Designing a minibinder against a bacterial glutamine amidotransferase type-2 domain-containing protein

Target, a bacterial glutamine amidotransferase type-2 domain-containing protein: MCVICASPKGTRQPSISEIKRMFCRNPHGAGYMVAREGRVEIHKGFMNLGDFLAALKSEHFTAADSVVYHFRISTQAGVNPEMTHPFPLSNQREDMKALDVICGCGIAHNGVIRLTTDPAEKEYSDTAIFITDYLSQYILRPSDLHRDEFLNAIGRLIQSKMAILDASGYIATVGSFINDRGLLFSNMYHRM

Starting minibinder: MSERERFLRRLLRLLLDFLERQPDKNSPFYERAKQIAEDFIDEYPEFFAEDGFRDIARRFALRR

In silico complex, binder last:
Amino acid sequence: MCVICASPKGTRQPSISEIKRMFCRNPHGAGYMVAREGRVEIHKGFMNLGDFLAALKSEHFTAADSVVYHFRISTQAGVNPEMTHPFPLSNQREDMKALDVICGCGIAHNGVIRLTTDPAEKEYSDTAIFITDYLSQYILRPSDLHRDEFLNAIGRLIQSKMAILDASGYIATVGSFINDRGLLFSNMYHRM
Amino acid sequence: MSERERFLRRLLRLLLDFLERQPDKNSPFYERAKQIAEDFIDEYPEFFAEDGFRDIARRFALRR
């Protein structure tokens, strides 16, 4: 059970203790994305806590920053930094593997998306396939992220949760998130 | 065609393509997803009067 932590613009960032707790419970890779200068920066594939904390310290995030964090847990002992979250919105499978990327929109997902997949594409997670085959053809402009029809339909379709960050710093959420002192969490495991 | 209608057609196409790709069409998950498509058709009947939407719904067998 992964966890997403979304810090909208104007909201505190998670504390070091909150980050440690999320990573310890979801230790199979972490990543983050931030909206900055009219673009989204994705940095992921942090397979150990020390490297993740060092990266976050170098960012000097404040409450002015719009940031989404993801902490992955895999039942298959997934040592796969390329399939950690977030992912860029793209129709190219290869773009899902980039550990550091600048894009117009980033996506983090918590849950399982059920899809029939091509055995030749087993290196790609369900989320990566869903983004490249479906979301990339659906989200055509920033205003699509503000439509209730989109957010509700995607949530009912995948029956799981997403945080989607656009270049303006807006964070769209799919599925119910828990507000804990201003931060939005995909589940309660940030406390455990 | 309006921007809203174009958006809703794209949304329906996404849902129907996703349903066709489900690995287990006998699961409660599939039946819930299928019900969403049927609810969507019921909510927007004016869009399903067009041959294009009707062909999409038939092809993906909302009742198969």

All structures and binding outcomes described here were computed, not measured.

1. The starting minibinder, the first template, received the replacements F18W, R21K and I36V. F18 had nestled among target I113, L115, F130, Y134 and L157, R21 had bonded to target T116 and D133, and I36 had touched target R156. Predicted affinity held steady, and the template stayed. W18 met only target D133 and Y134, K21 had no lasting partner, and V36 added target L157, so gains may have offset losses.

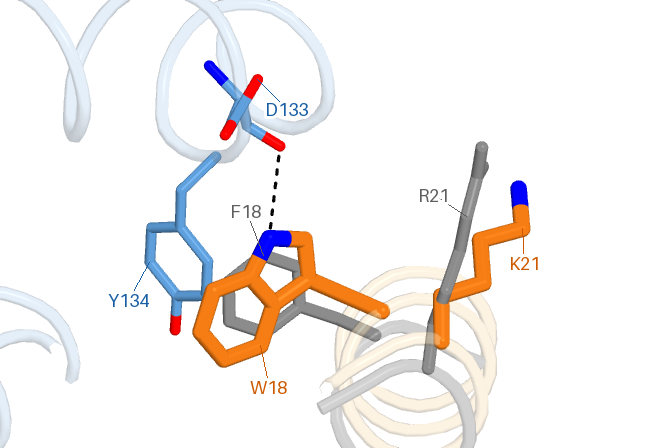
F18W and R21K by target D133 and Y134, with the old binder laid onto the new pose (old side chains gray, new orange, target blue). Only one of the repeated predictions is pictured each time, with dashes for its possible hydrogen bonds; the text follows the consensus of the predictions, so the two can differ.

2. The next design combined R21E, P23K and F29H. R21 had paired with target D133, while P23 and F29 had both leaned on target R114. Predicted affinity fell. The binder could not be placed reliably, but repulsion is plausible: E21 would face acidic target D133, and K23 basic target R114.

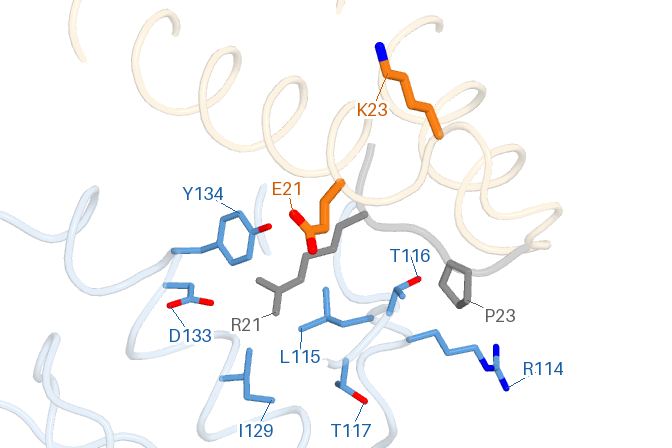
R21E and P23K near target R114, L115, T116 and D133.

3. E3Q, L11R and L15Y altered the first helix. E3 had formed salt bridges with target R141 and R147, L11 had touched target E149 and A153, and L15 target L157. The modelled interface deteriorated. No dependable pose emerged; charge or extra bulk may have suited the leucine sites poorly, though removing the charge of E3 could also have mattered.

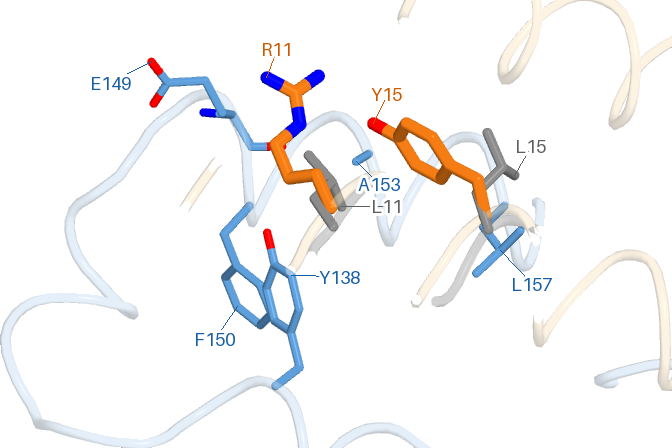
L11R and L15Y, laid onto the earlier pose, near target E149, A153 and L157.

4. L11M and P23Y replaced a leucine lying against target E149 and A153 and a loop proline against target R114 and L115. Predicted affinity was essentially unchanged, as was the template. M11 met target E149 and F150, and Y23 and binder D24 reached target T116, perhaps compensating for the lost salt bridge between binder R21 and target D133.

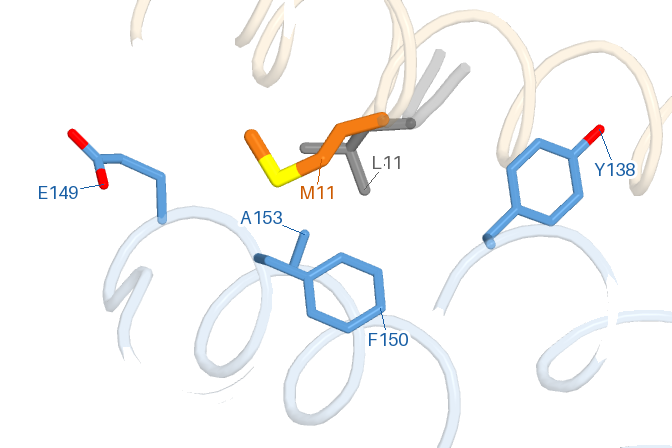
L11M among target Y138, E149, F150 and A153.

5. This design carried R10K, R21K and Y44F. R10 had rested on target Y138 and L140, R21 had held target T116 and D133, and Y44 had grazed target E149. Predicted affinity dropped, leaving no trustworthy pose. Since design 1 had tolerated R21K, suspicion fell more on the other replacements.

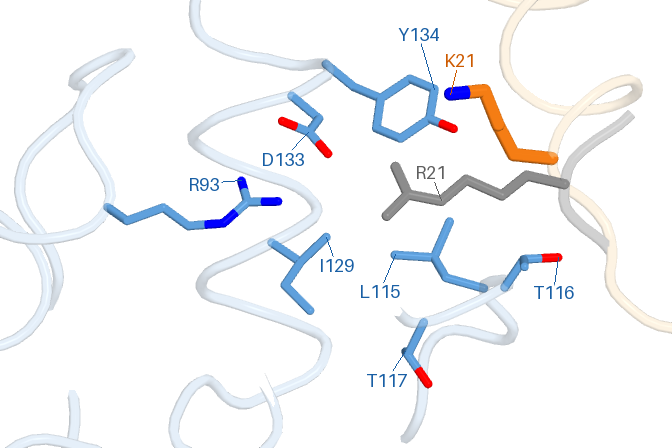
R21K near target T116, D133 and Y134.

6. R21Q, F29S and I36D changed residues that had contacted target T116 and D133, R114 and Q159, and R156, respectively. The modelled interface was about as good as before, and the template remained. Q21 kept backbone hydrogen bonds to target T116, S29 lost contact, and D36 stayed against target R156. The salt bridge to target D133 therefore seemed dispensable.

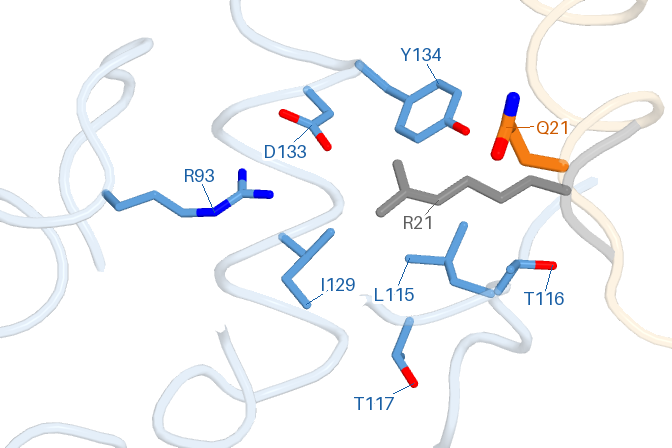
R21Q beside target T116, D133 and Y134.

7. F18Y added a hydroxyl to the ring surrounded by target I113, L115, F130, Y134 and L157, while P23D replaced the proline on target R114 and L115. A fall in predicted affinity followed. With the binder's placement uncertain, contacts could not explain it, although both replacements brought polarity toward hydrophobic surface.

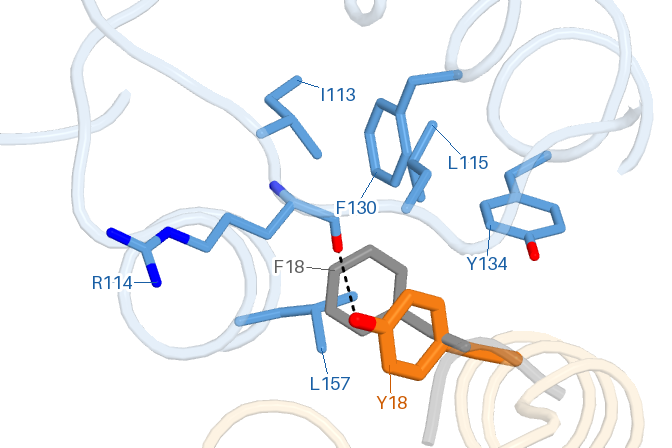
F18Y among target I113, L115, F130, Y134 and L157.

8. F29H and R32N modified the second helix, where F29 had touched target R114 and Q159 and R32 had hydrogen-bonded to target Q159. Predicted affinity stayed level, so neither was adopted. H29 still lay against target R114, whereas N32 only brushed target R156 and Q159, suggesting that the old hydrogen bond contributed little.

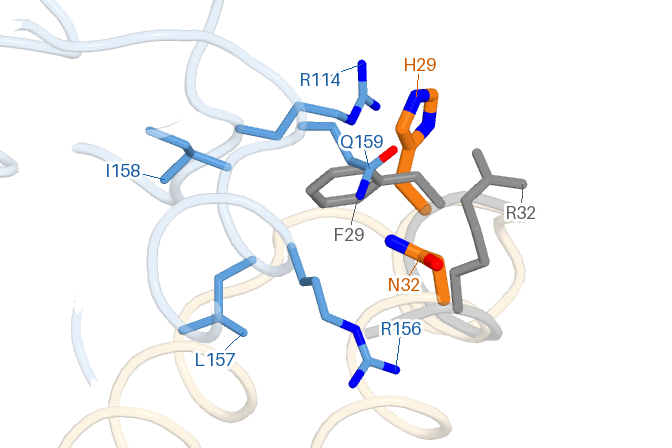
F29H and R32N near target R114, R156 and Q159.

9. F7L, L14F and R21H came together. F7 had lain against target R147 and F150, L14 against target Y138 and I154, and R21 beside target T116 and D133. There was no real change in predicted affinity, and the template stood. L7 kept the same partners, F14 met target Y134, Y138 and L157, and H21 disengaged. Binder positions 7 and 14 apparently accepted other hydrophobic shapes.

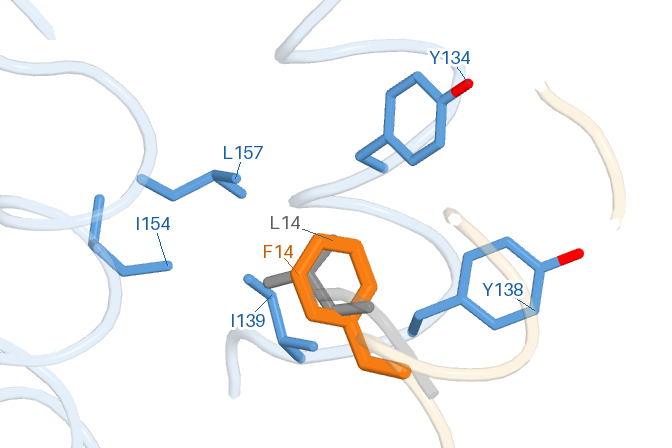
L14F among target Y134, Y138, I154 and L157.

10. The replacements here were D17H, I36V and G52E. D17, in the first helix, had scarcely reached target Y134, I36 had touched target R156, and G52 had no regular partner. Predicted affinity rose sharply, and this design became the template. H17 rested on target Y134 and hydrogen-bonded to target Y138, V36 added target A153, and E52 stayed unengaged. Binder R10 also gained a hydrogen bond to the target Y138 backbone. A histidine ring plausibly suited the tyrosines better than a carboxylate, but no design isolated its effect.

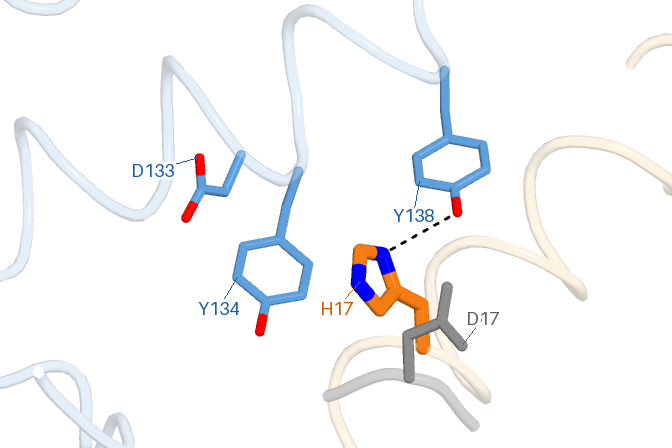
D17H beside target D133, Y134 and Y138.

11. The new template received L8V and R10Q. L8 had touched target E149, while R10 had bonded to the target Y138 backbone, lain on target L140 and paired with target D144. The modelled interface deteriorated. The binder shifted, V8 lost contact, Q10 only touched target Y138, and binder H17 left target Y134. The shorter side chains probably failed to hold the helix in place.

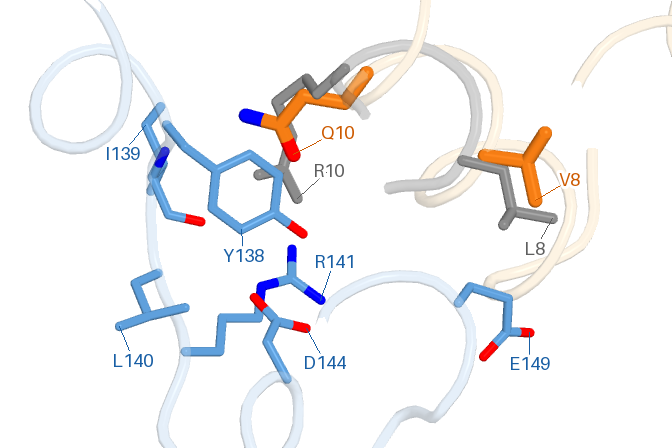
R10Q and L8V near target Y138, L140, D144 and E149.

12. R21K, R32L and D39V replaced residues that had made, respectively, a backbone hydrogen bond to target T116, a hydrogen bond to target Q159 and a salt bridge with target R156. Predicted affinity fell steeply, and no pose was credible. Positions 21 and 32 had tolerated change before, making the loss of binder D39 a possible but unproven cause.

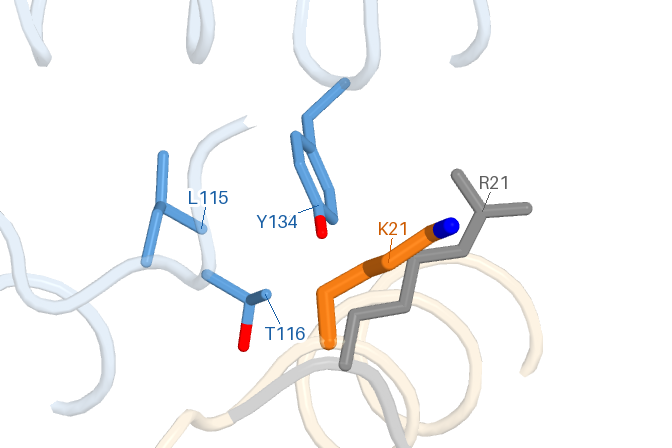
R21K near target L115, T116 and Y134.

13. H17A was paired with F18Y. H17 had engaged target Y134 and Y138, and F18 the hydrophobic patch around target F130. Predicted affinity hardly moved, and the template was kept. A17 still touched target Y134, while Y18 retained most of the old packing and hydrogen-bonded to the target R114 backbone. That bond may have balanced the one lost to target Y138. This tolerance also pointed toward P23D as the liability in design 7.

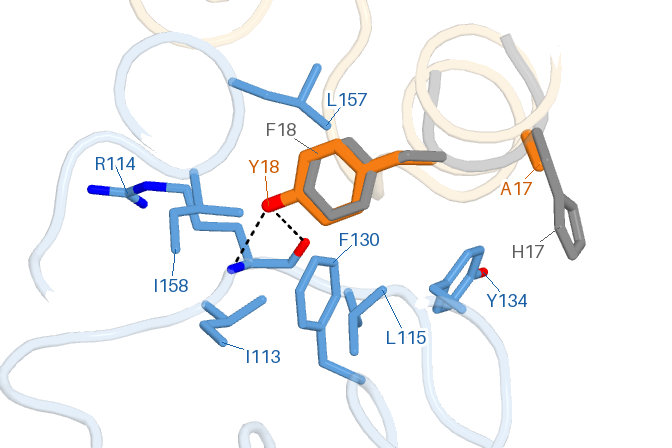
F18Y and H17A near target R114, F130, Y134 and L157.

14. L15F and F40Y changed a leucine on target L157 and a second-helix phenylalanine with no persistent target contact. The modelled interface deteriorated greatly. Both new rings reached target A153, which binder V36 no longer touched. Crowding between the binder's helices seemed likely and would also fit L15Y in design 3.

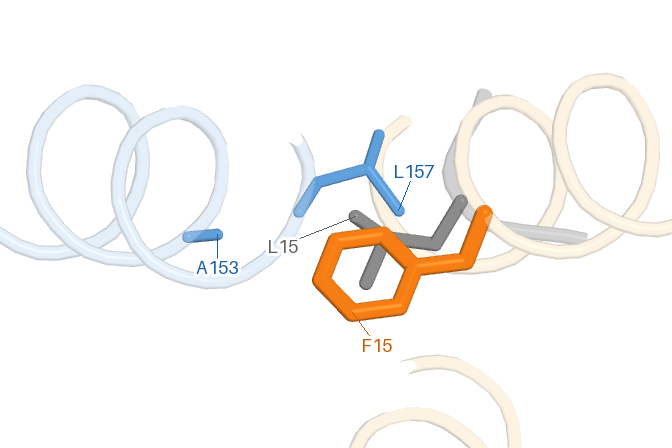
L15F beside target A153 and L157.

15. F29H and R32N were tried again, now on the template from design 10. F29 had contacted target R114 and Q159, and R32 had hydrogen-bonded to target Q159. Predicted affinity rose, making this design the template. H29 hydrogen-bonded to target R114, and N32 to the target R156 backbone. Neither bond had formed in design 8, so the pair's value apparently depended on the surrounding sequence.

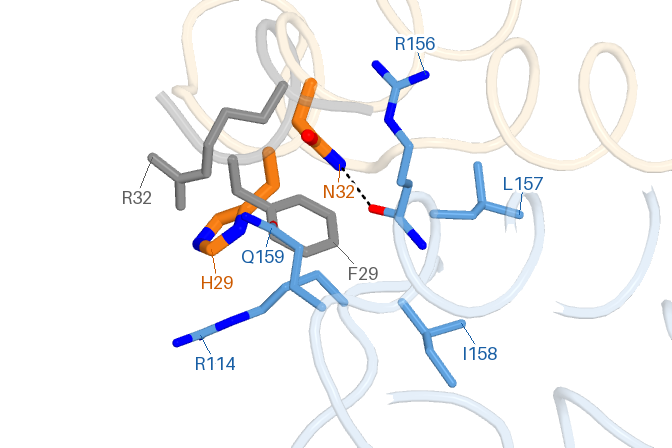
F29H and R32N beside target R114, R156 and Q159.

16. L8F and R13A replaced first-helix residues resting on target E149 and Y138, respectively. Predicted affinity declined. A13 still touched target Y138, but F8 had no stable contact, and binder R4 and L11 both lost target E149. Together with design 11, this suggested that leucine fitted position 8 better than a smaller or larger side chain.

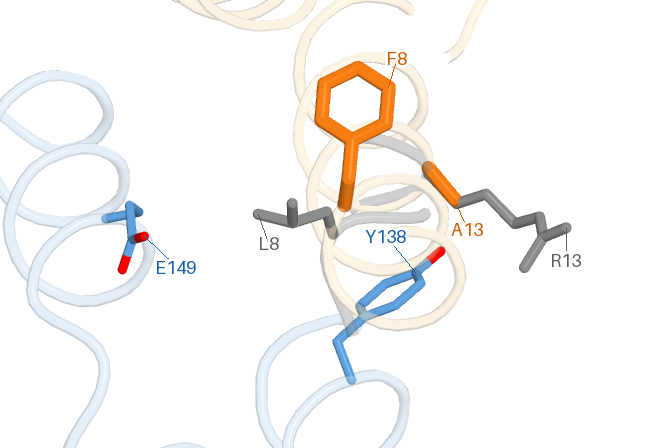
R13A and L8F near target Y138 and E149.

17. R10F, N32Y and V36Y introduced aromatic rings. R10 had engaged target Y138, L140 and D144, N32 target R156 and Q159, and V36 target R156 and L157. The result was a large fall in predicted affinity. Every ring found contacts, yet the salt bridges from binder R10 to target D144 and binder D39 to target R156 vanished. The added packing probably could not repay those losses.

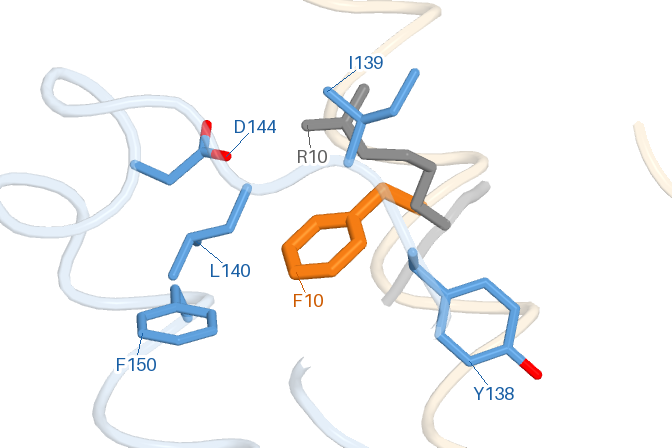
R10F among target Y138, L140, D144 and F150.

18. R4D accompanied R13A. R4 had paired with target E149 while lying near the like-charged target R147, and R13 had touched target Y138. Predicted affinity remained about the same, so the template stood. D4 formed a salt bridge with target R147, seemingly trading one ion pair for another, and A13 stayed on target Y138. This made L8F the likelier cause in design 16.

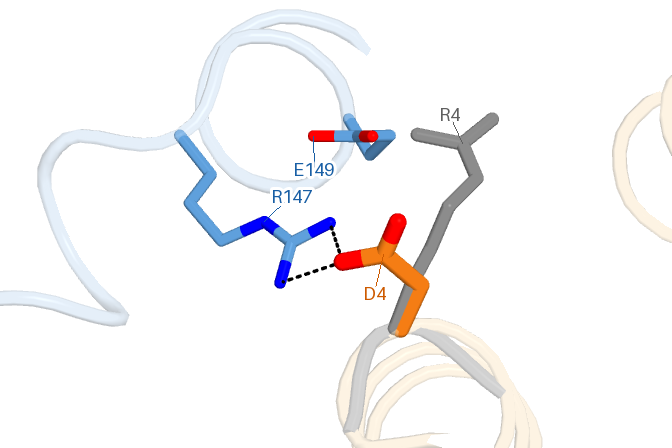
R4D near target R147 and E149.

Design 15 was the best overall. It carried D17H, F29H, R32N, I36V and G52E, with a confidently modelled interface and predicted affinity far above that of the start.

Final sequence: MSERERFLRRLLRLLLHFLERQPDKNSPHYENAKQVAEDFIDEYPEFFAEDEFRDIARRFALRR

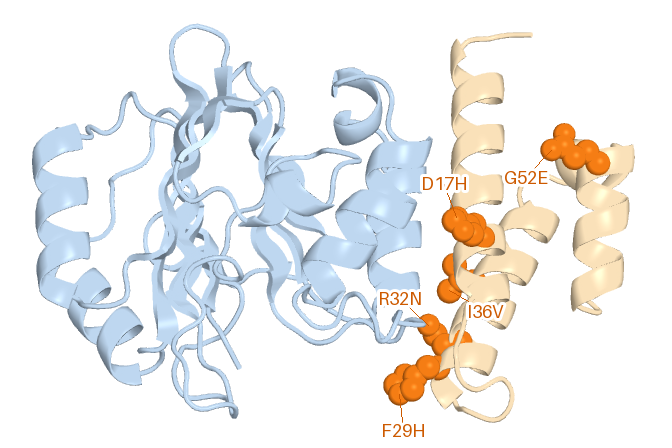
The final complex, with the target pale blue, the binder pale orange and side chains differing from the start as orange spheres.

The predictions favored a hydrophobic face on the binder's first helix: F7 and L11 against target F150, L14 against target Y138 and I154, L15 against target L157, and an aromatic residue at position 18 near target I113, L115 and F130. Leucine was preferred at binder position 8, and a compact valine at position 36 sat well by target R156 and L157.

Around this core they favored polar partners: binder R10 for target D144 and the Y138 backbone, H17 for target Y134 and Y138, H29 for target R114, and N32 and D39 for target R156. Binder positions 4, 13 and 21 appeared more permissive.

They disfavored designs that replaced binder R10, L8 or D39, put aromatic rings at positions 15 or 36, or placed charges at positions 11 or 23. Because replacements always came in groups, each of these preferences remains an inference.